The target is a bacterial VOC domain-containing protein.

Target sequence: MPNELNHFIVHCRNRRESAAFLADLMAAPAPFDYGRFTQVNTSNNVGIDFADDLVPADRINESHIAFLVTDEEFDAILARLKKNSVPFWPNPVKIREGEINHLFGGRGLYTLDPGGTVLAEFITTPYS

Starting binder sequence: SLEDESDIVLALMHKNLHNSVLFNKYEKQYKKLIAKADNSPKATEKFKRFVRLGLKRIRKMFKAAQ

Co-folded model of the target and the binder:
């Protein structure tokens, strides 16, 4: 059987807040708690396990997670970011706020969870 | 566009924060983009400031990743 990503841990300042942010943005199923984690599930059945008690808050490095989405999903995500006044950028250094990029013939953006530790990227075309 | 070119090179530098050989390669490309923007009649002063700020920020990330 080929290997498949099943789940991974994301460290953050508030597991429920970060999980809710990402799930709401992606219109994913509602997050749920189990143990010390709050899990968000992707449409391809990968578990994103948010933890806020495994790494001290001042030691959490910025995580970068990129999601491949459809054009329709991208439109919806962008609309939610704008509606809720959530900053987004066309690059990972957070320059030119309120712009998207058009890399590789598609669309892309970066945004940051409320705790400032999870950099989420949404793209319509895979990087190649 | 110069904006797309800068975003691509910034993304490549960001992916290579732990690989100094590749990071330095893409940093050289980014510096050429800064020069290209300085000499372009189409580039705004705002954009020229943004590309310089981008270099400052990505270098800071590179130092922190060492």
């Amino acid at each position: 059987m080929p290997n498949e990503l099943n789940h991974f841990i994301v460290h953050c300042r508030n597991r429920r807040e970060s999980a809710a942010f990402l799930a709401d943005l992606m219109a994913a199923p509602a997050p749920f708690d189990y143990g010390r984690f709050t899990q968000v599930n992707t449409s391809n059945n990968v578990g994103i396990d948010f933890a806020d008690d495994l790494v001290p808050a001042d030691r959490i490095n910025e995580s970068h997670i990129a999601f491949l989405v459809t054009d329709e999903e991208f439109d919806a995500i962008l609309a939610r970011l704008k509606k809720n006044s959530v900053p987004f950028w066309p690059n990972p250094v957070k320059i030119r706020e309120g712009e998207i990029n058009h890399l590789f013939g598609g669309r892309g953006l970066y945004t940051l969870d409320p705790g400032g530790t999870v950099l989420a990227e949404f793209i319509t075309t895979p990087y190649s | 566009s110069l904006e797309d070119e800068s975003d691509i090179v910034l993304a490549l530098m960001h992916k290579n924060l732990h690989n100094s050989v590749l990071f330095n390669k893409y940093e050289k490309q980014y510096k050429k983009l800064i020069a290209k923007a300085d000499n372009s009649p189409k580039a705004t002063e705002k954009f020229k400031r943004f590309v310089r700020l981008g270099l400052k920020r990505i270098r800071k990330m590179f130092k922190a990743a060492q």

Nothing here was measured: all structures and effects on binding are computed predictions.

The first step is G54->V, in helix 3 of the binder, where the glycine only grazes the target's V93 and I95. The replacement is predicted to impair binding severely, and the binder can no longer be placed on the target with confidence. Glycine probably lets the helix lie close to this target loop, leaving no room for a branched side chain. G54 stays.

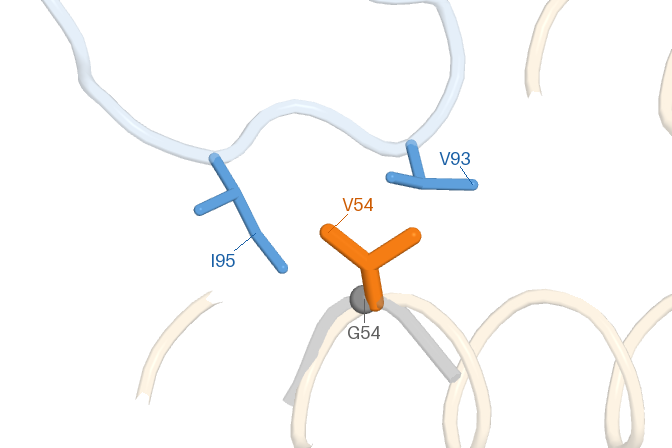
G54->V beside target V93 and I95, with the old residue in gray, the new one in orange and the target's residues in blue. Each close-up shows one of several predicted models, with close polar atoms joined by dashes; the text follows the consensus of the predictions, so the two can differ.

Next comes R57->Q, one turn along the same helix. The arginine rests against target V93 and I95 and hydrogen-bonds to the backbone of V93 and K94. Predicted binding is essentially unchanged. Glutamine keeps only the contact with V93, which suggests that the arginine's hydrogen bonds bring little net benefit, perhaps because water can satisfy the same groups. The starting sequence remains the best design so far.

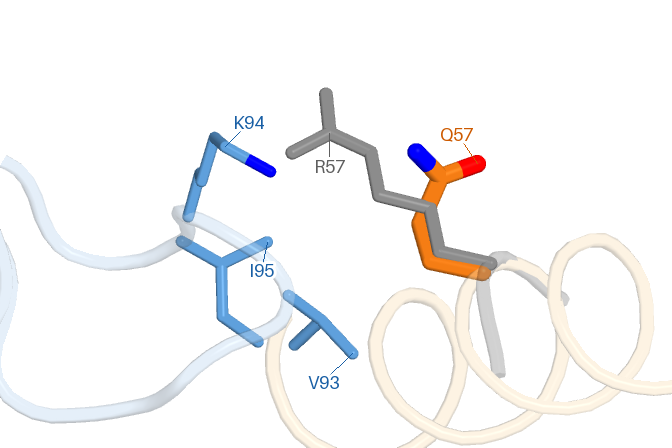
R57->Q, shown with target V93, K94 and I95.

R57->W exchanges the same arginine, with its contacts along target V93, K94 and I95, for tryptophan. This variant comes out far behind in the prediction. There is no reliable bound arrangement to inspect, but a bulky, rigid ring system may be unable to follow the loop as a flexible chain can. Arginine is retained.

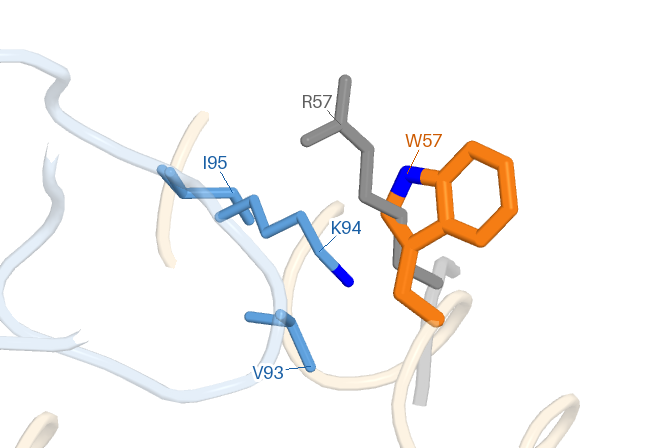
R57->W, shown with target V93, K94 and I95.

In binder helix 1, H14->I replaces a histidine that lies against the target's H64 and P92. The change is computed to be strongly unfavorable, and the binder's position becomes uncertain. Isoleucine branches close to the backbone and has no polar atoms in its side chain, so it may fit poorly where a flat, polar ring sits. H14 is kept.

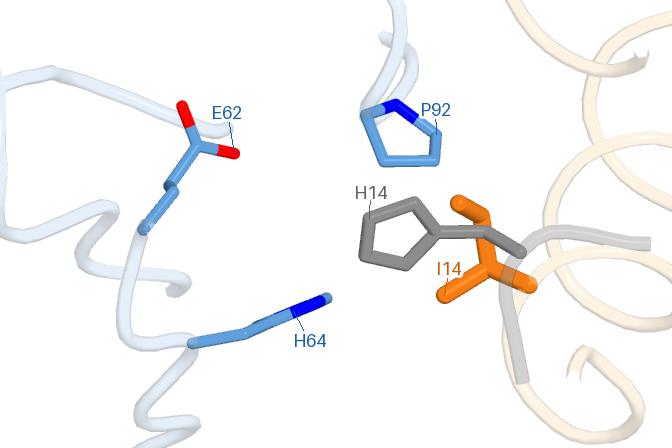
H14->I near target E62, H64 and P92.

The step F50->E puts an acidic side chain in helix 3, where phenylalanine touches target I95 and R96. It is predicted to improve binding, and the variant becomes the best design so far. Glutamate touches the same residues, so its contacts alone do not explain the gain. A flexible, polar side chain may suit the surroundings of R96 better than an aromatic ring, although no salt bridge appears between them.

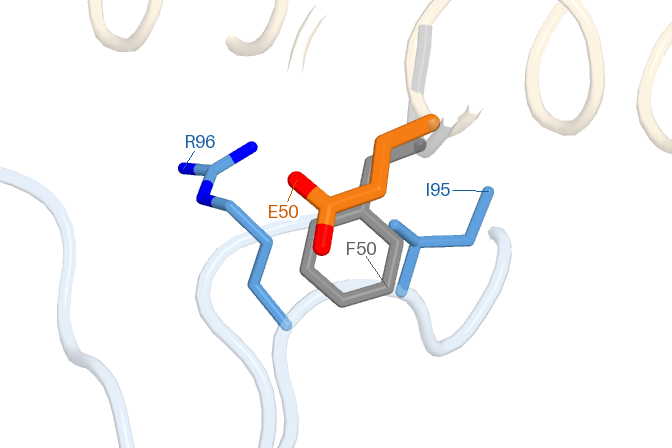
F50->E beside target I95 and R96.

With E50 in place, R57->F substitutes phenylalanine for the arginine that meets target V93 and I95 and bonds to the loop's backbone. The result is computed to be unfavorable, so R57 stays. The ring still touches V93 and I95 but makes no hydrogen bonds. Elsewhere, binder L53 loses target I95 and binder D7 loses target L103. As with tryptophan, rigid bulk may be the trouble, since glutamine gives up the hydrogen bonds without a penalty.

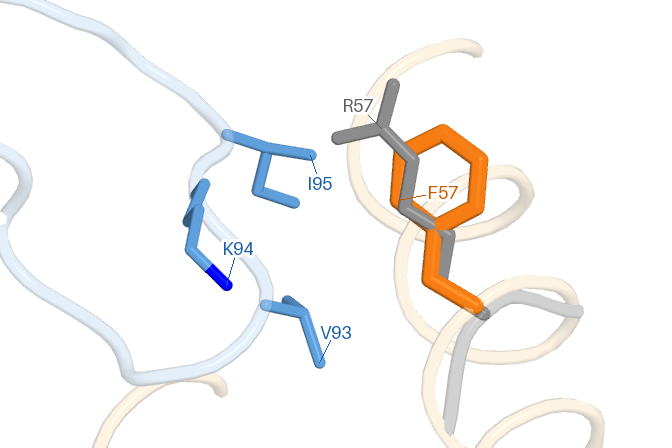
R57->F, shown with target V93, K94 and I95.

I58->E changes the neighboring binder residue, an isoleucine in contact with target V93. The prediction puts it far behind the best design so far and yields no dependable placement for the binder. The likely cost is that of pressing a charge against valine: the carboxylate would shed water and find no polar partner in return. I58 is retained.

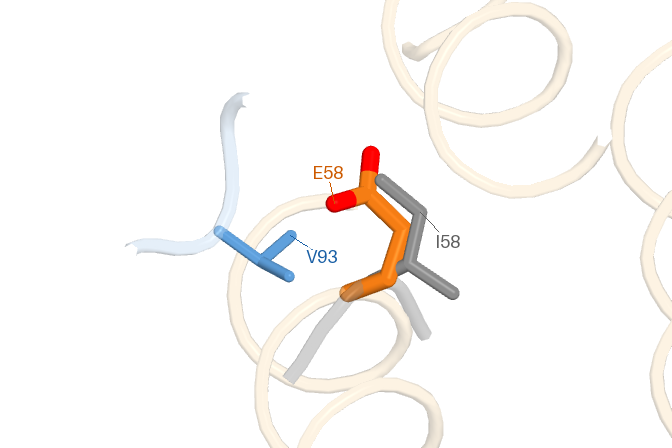
I58->E next to target V93.

Near the start of helix 1, E3->Y replaces a glutamate that leans on target R96. The variant comes out about level in the prediction, and E3 is kept. Tyrosine leans on R96 as well. That such different side chains fare alike suggests that this position asks little of its occupant.

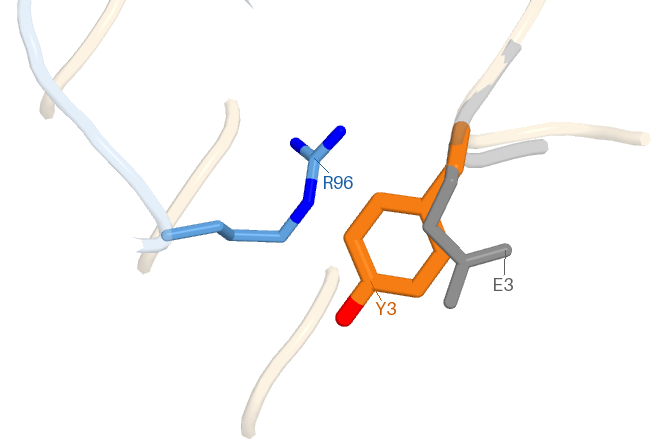
E3->Y next to target R96.

R57->K swaps one positive side chain for another at the binder position that contacts target V93, K94 and I95. The effect is computed to be roughly neutral. Lysine touches V93 and I95 and keeps the hydrogen bond to the V93 backbone, though not the one to K94. Binder D7 also parts from target L103, and binder E50 from target I95. A flexible, polar side chain seems to be enough here, and the best design so far keeps its arginine.

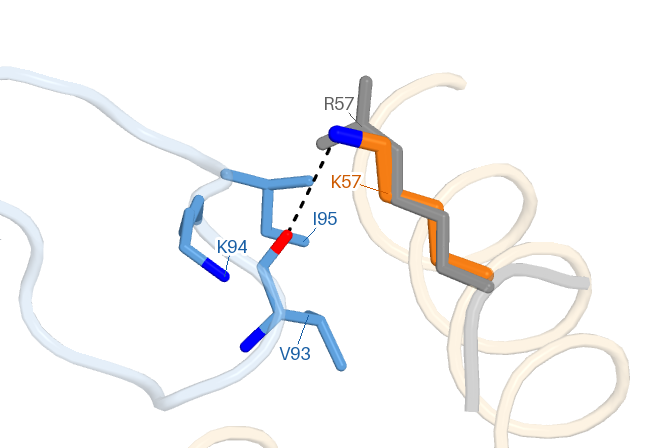
R57->K, shown with target V93, K94 and I95.

A11->M lengthens a helix 1 side chain that scarcely reaches the target's P92, Y110 and Y127. This step comes out ahead in the prediction, and M11 is carried forward along with E50. Methionine settles against target F104 and Y127, probably filling hydrophobic space that alanine leaves empty.

Other contacts shift too. Binder L10 now meets target I95, binder F47 meets target R96, and binder E50 gains a hydrogen bond to the R96 backbone, while binder H14 loses target H64. Some of the benefit may therefore come from a change in how both helices sit.

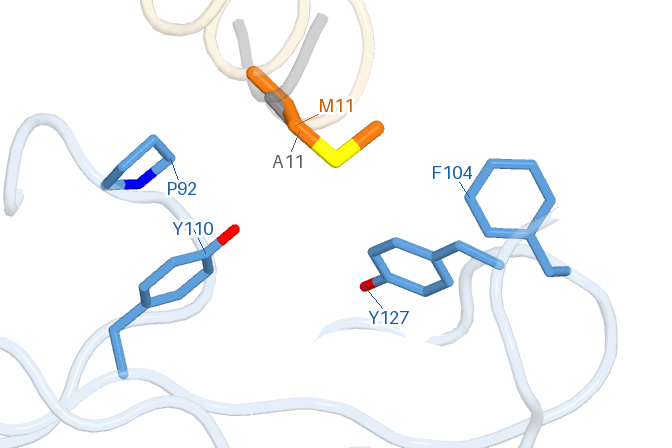
A11->M among target P92, F104, Y110 and Y127.

V51->Y enlarges a helix 3 residue that has only marginal contact with target I95. The replacement is predicted to impair binding, and V51 stays. Despite its size, tyrosine merely brushes target I95 and R96. The contacts offer no clear reason for the loss, but they do show that a larger side chain need not add much interface.

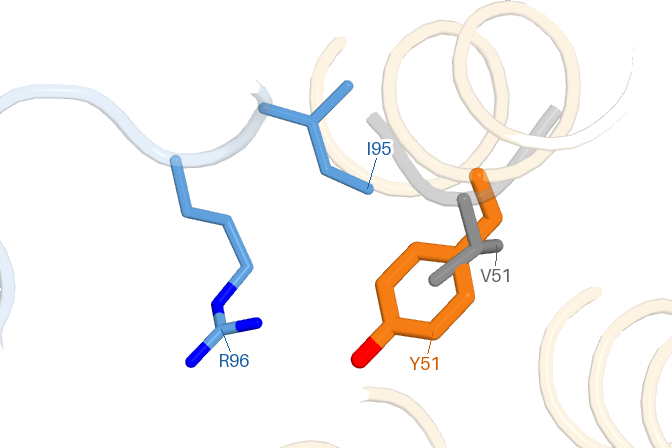
V51->Y near target I95 and R96.

E50->D shortens the binder glutamate that lies against target I95 and R96 and hydrogen-bonds to the R96 backbone. It comes out behind in the prediction. Aspartate touches both residues but lacks the hydrogen bond, and binder L10 loses target I95. Because the charge is the same, shorter reach is a plausible cause, possibly together with aspartate's lower tendency to form a helix. E50 is kept.

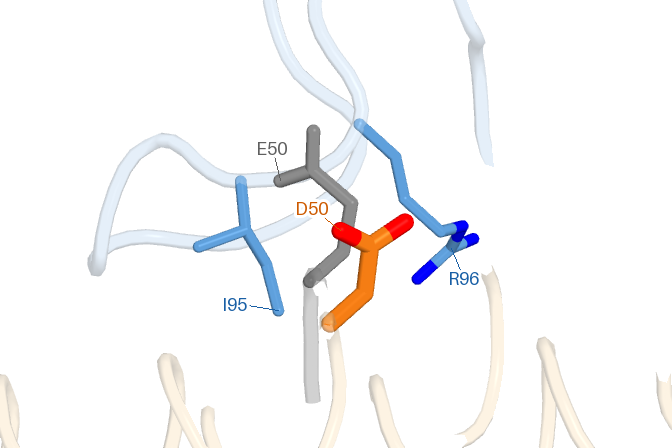
E50->D beside target I95 and R96.

In helix 1, D7->V replaces an aspartate that touches target P90, N91 and L103, with a hydrogen bond to N91 and a salt bridge to R96. The step is computed to be highly unfavorable, so D7 stays. Valine remains against P90 and N91 but can make neither polar interaction, which is probably the main cost.

Binder I8 and M11 also lose target F104. New contacts do form: the backbone of binder E3 hydrogen-bonds to target R96, binder D4 bonds to the backbone of target H102, and binder M11 reaches target L103. Evidently they do not make up for the losses.

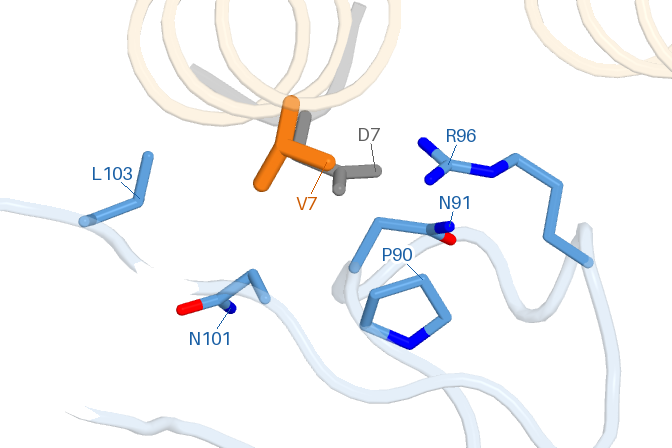
D7->V among target P90, N91, R96, N101 and L103.

E50->Y puts an aromatic ring in place of the glutamate that contacts target I95 and R96 and bonds to the latter's backbone. This is predicted to impair binding greatly, and it is not adopted. Tyrosine touches both residues without the hydrogen bond. Binder H14 regains target H64, but binder L10 and F47 lose target I95 and R96, respectively. The ring may disturb the seating that came with M11, and the result agrees with the earlier preference for glutamate over phenylalanine.

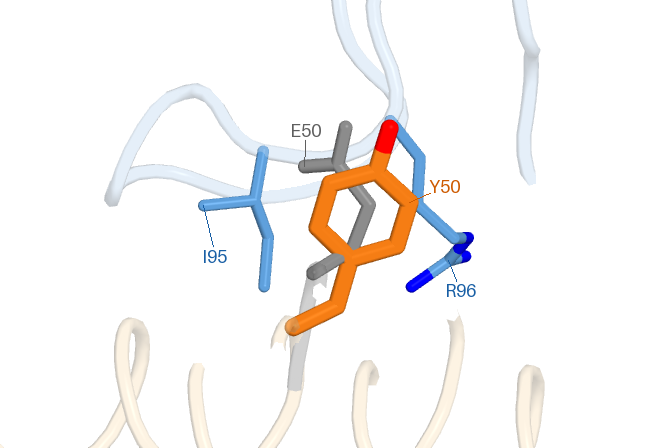
E50->Y beside target I95 and R96.

E50->Q takes the same glutamate, on target I95 and R96, and removes its charge while preserving its length. The prediction shows no appreciable change. Glutamine keeps both contacts and the backbone hydrogen bond, while binder M11 trades target F104 for L103. Set beside the aspartate result, this suggests that length and hydrogen bonding matter more here than negative charge. The best design so far retains E50.

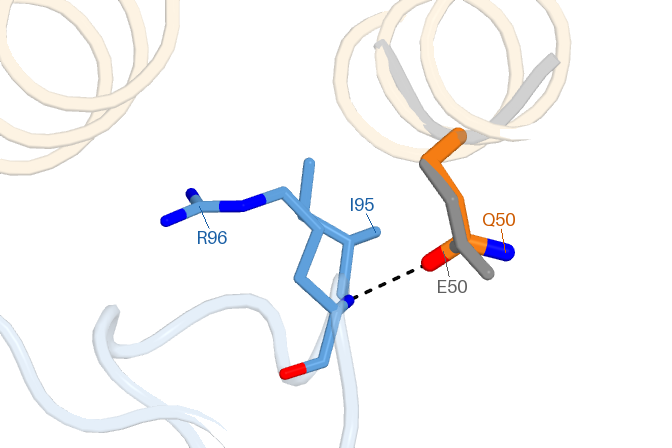
E50->Q beside target I95 and R96.

I8->L moves the branch point of a helix 1 side chain that rests on target L103 and F104. The replacement is computed to be favorable and is carried forward. Leucine keeps only the contact with F104, so the contacts do not account for the gain. Its shape may fit the ring better, or its greater helix-forming tendency may steady this part of the binder.

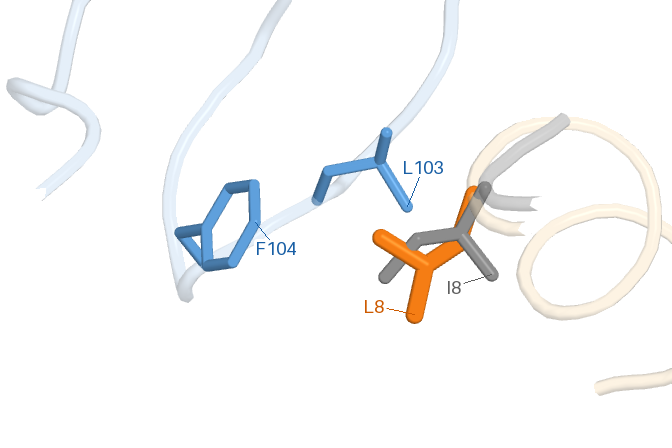
I8->L beside target L103 and F104.

The best design overall combines F50->E, A11->M and I8->L. It comes out far ahead of the starting binder in the prediction, and its interface is modelled with confidence.

Final binder sequence: SLEDESDLVLMLMHKNLHNSVLFNKYEKQYKKLIAKADNSPKATEKFKREVRLGLKRIRKMFKAAQ

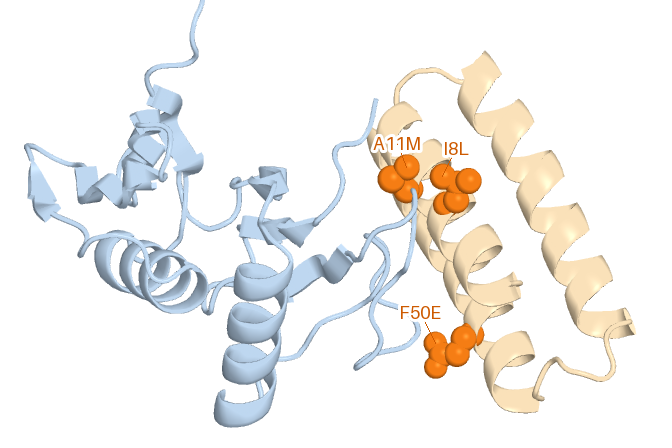
The whole final complex, with the target in pale blue, the binder in pale orange and the side chains that differ from the start as orange spheres.

Against this target, the predictions favor a binder whose helices 1 and 3 hold the target loop from P90 to R96, with helix 1 also reaching the target's aromatic F104 and Y127. In helix 1, they favor aspartate at position 7 to pair with target N91 and R96, leucine at 8 and methionine at 11 against the aromatic residues, and histidine at 14 beside target P92. Binder position 3 accepts either glutamate or tyrosine.

In helix 3, they favor glutamate or glutamine at position 50, long enough to hydrogen-bond to the backbone of target R96. They also favor glycine at 54, a flexible polar residue at 57 (arginine, lysine or glutamine), and hydrophobic isoleucine at 58 against target V93. Binder L10, F47, L53 and M61 add nonpolar contacts along the loop, though no alternatives are tested there.

The binder changes that the predictions argue against are aromatic rings at 50 or 57, the shorter aspartate at 50, tyrosine at 51, valine at 7 or 54, isoleucine at 14 and an acidic side chain at 58.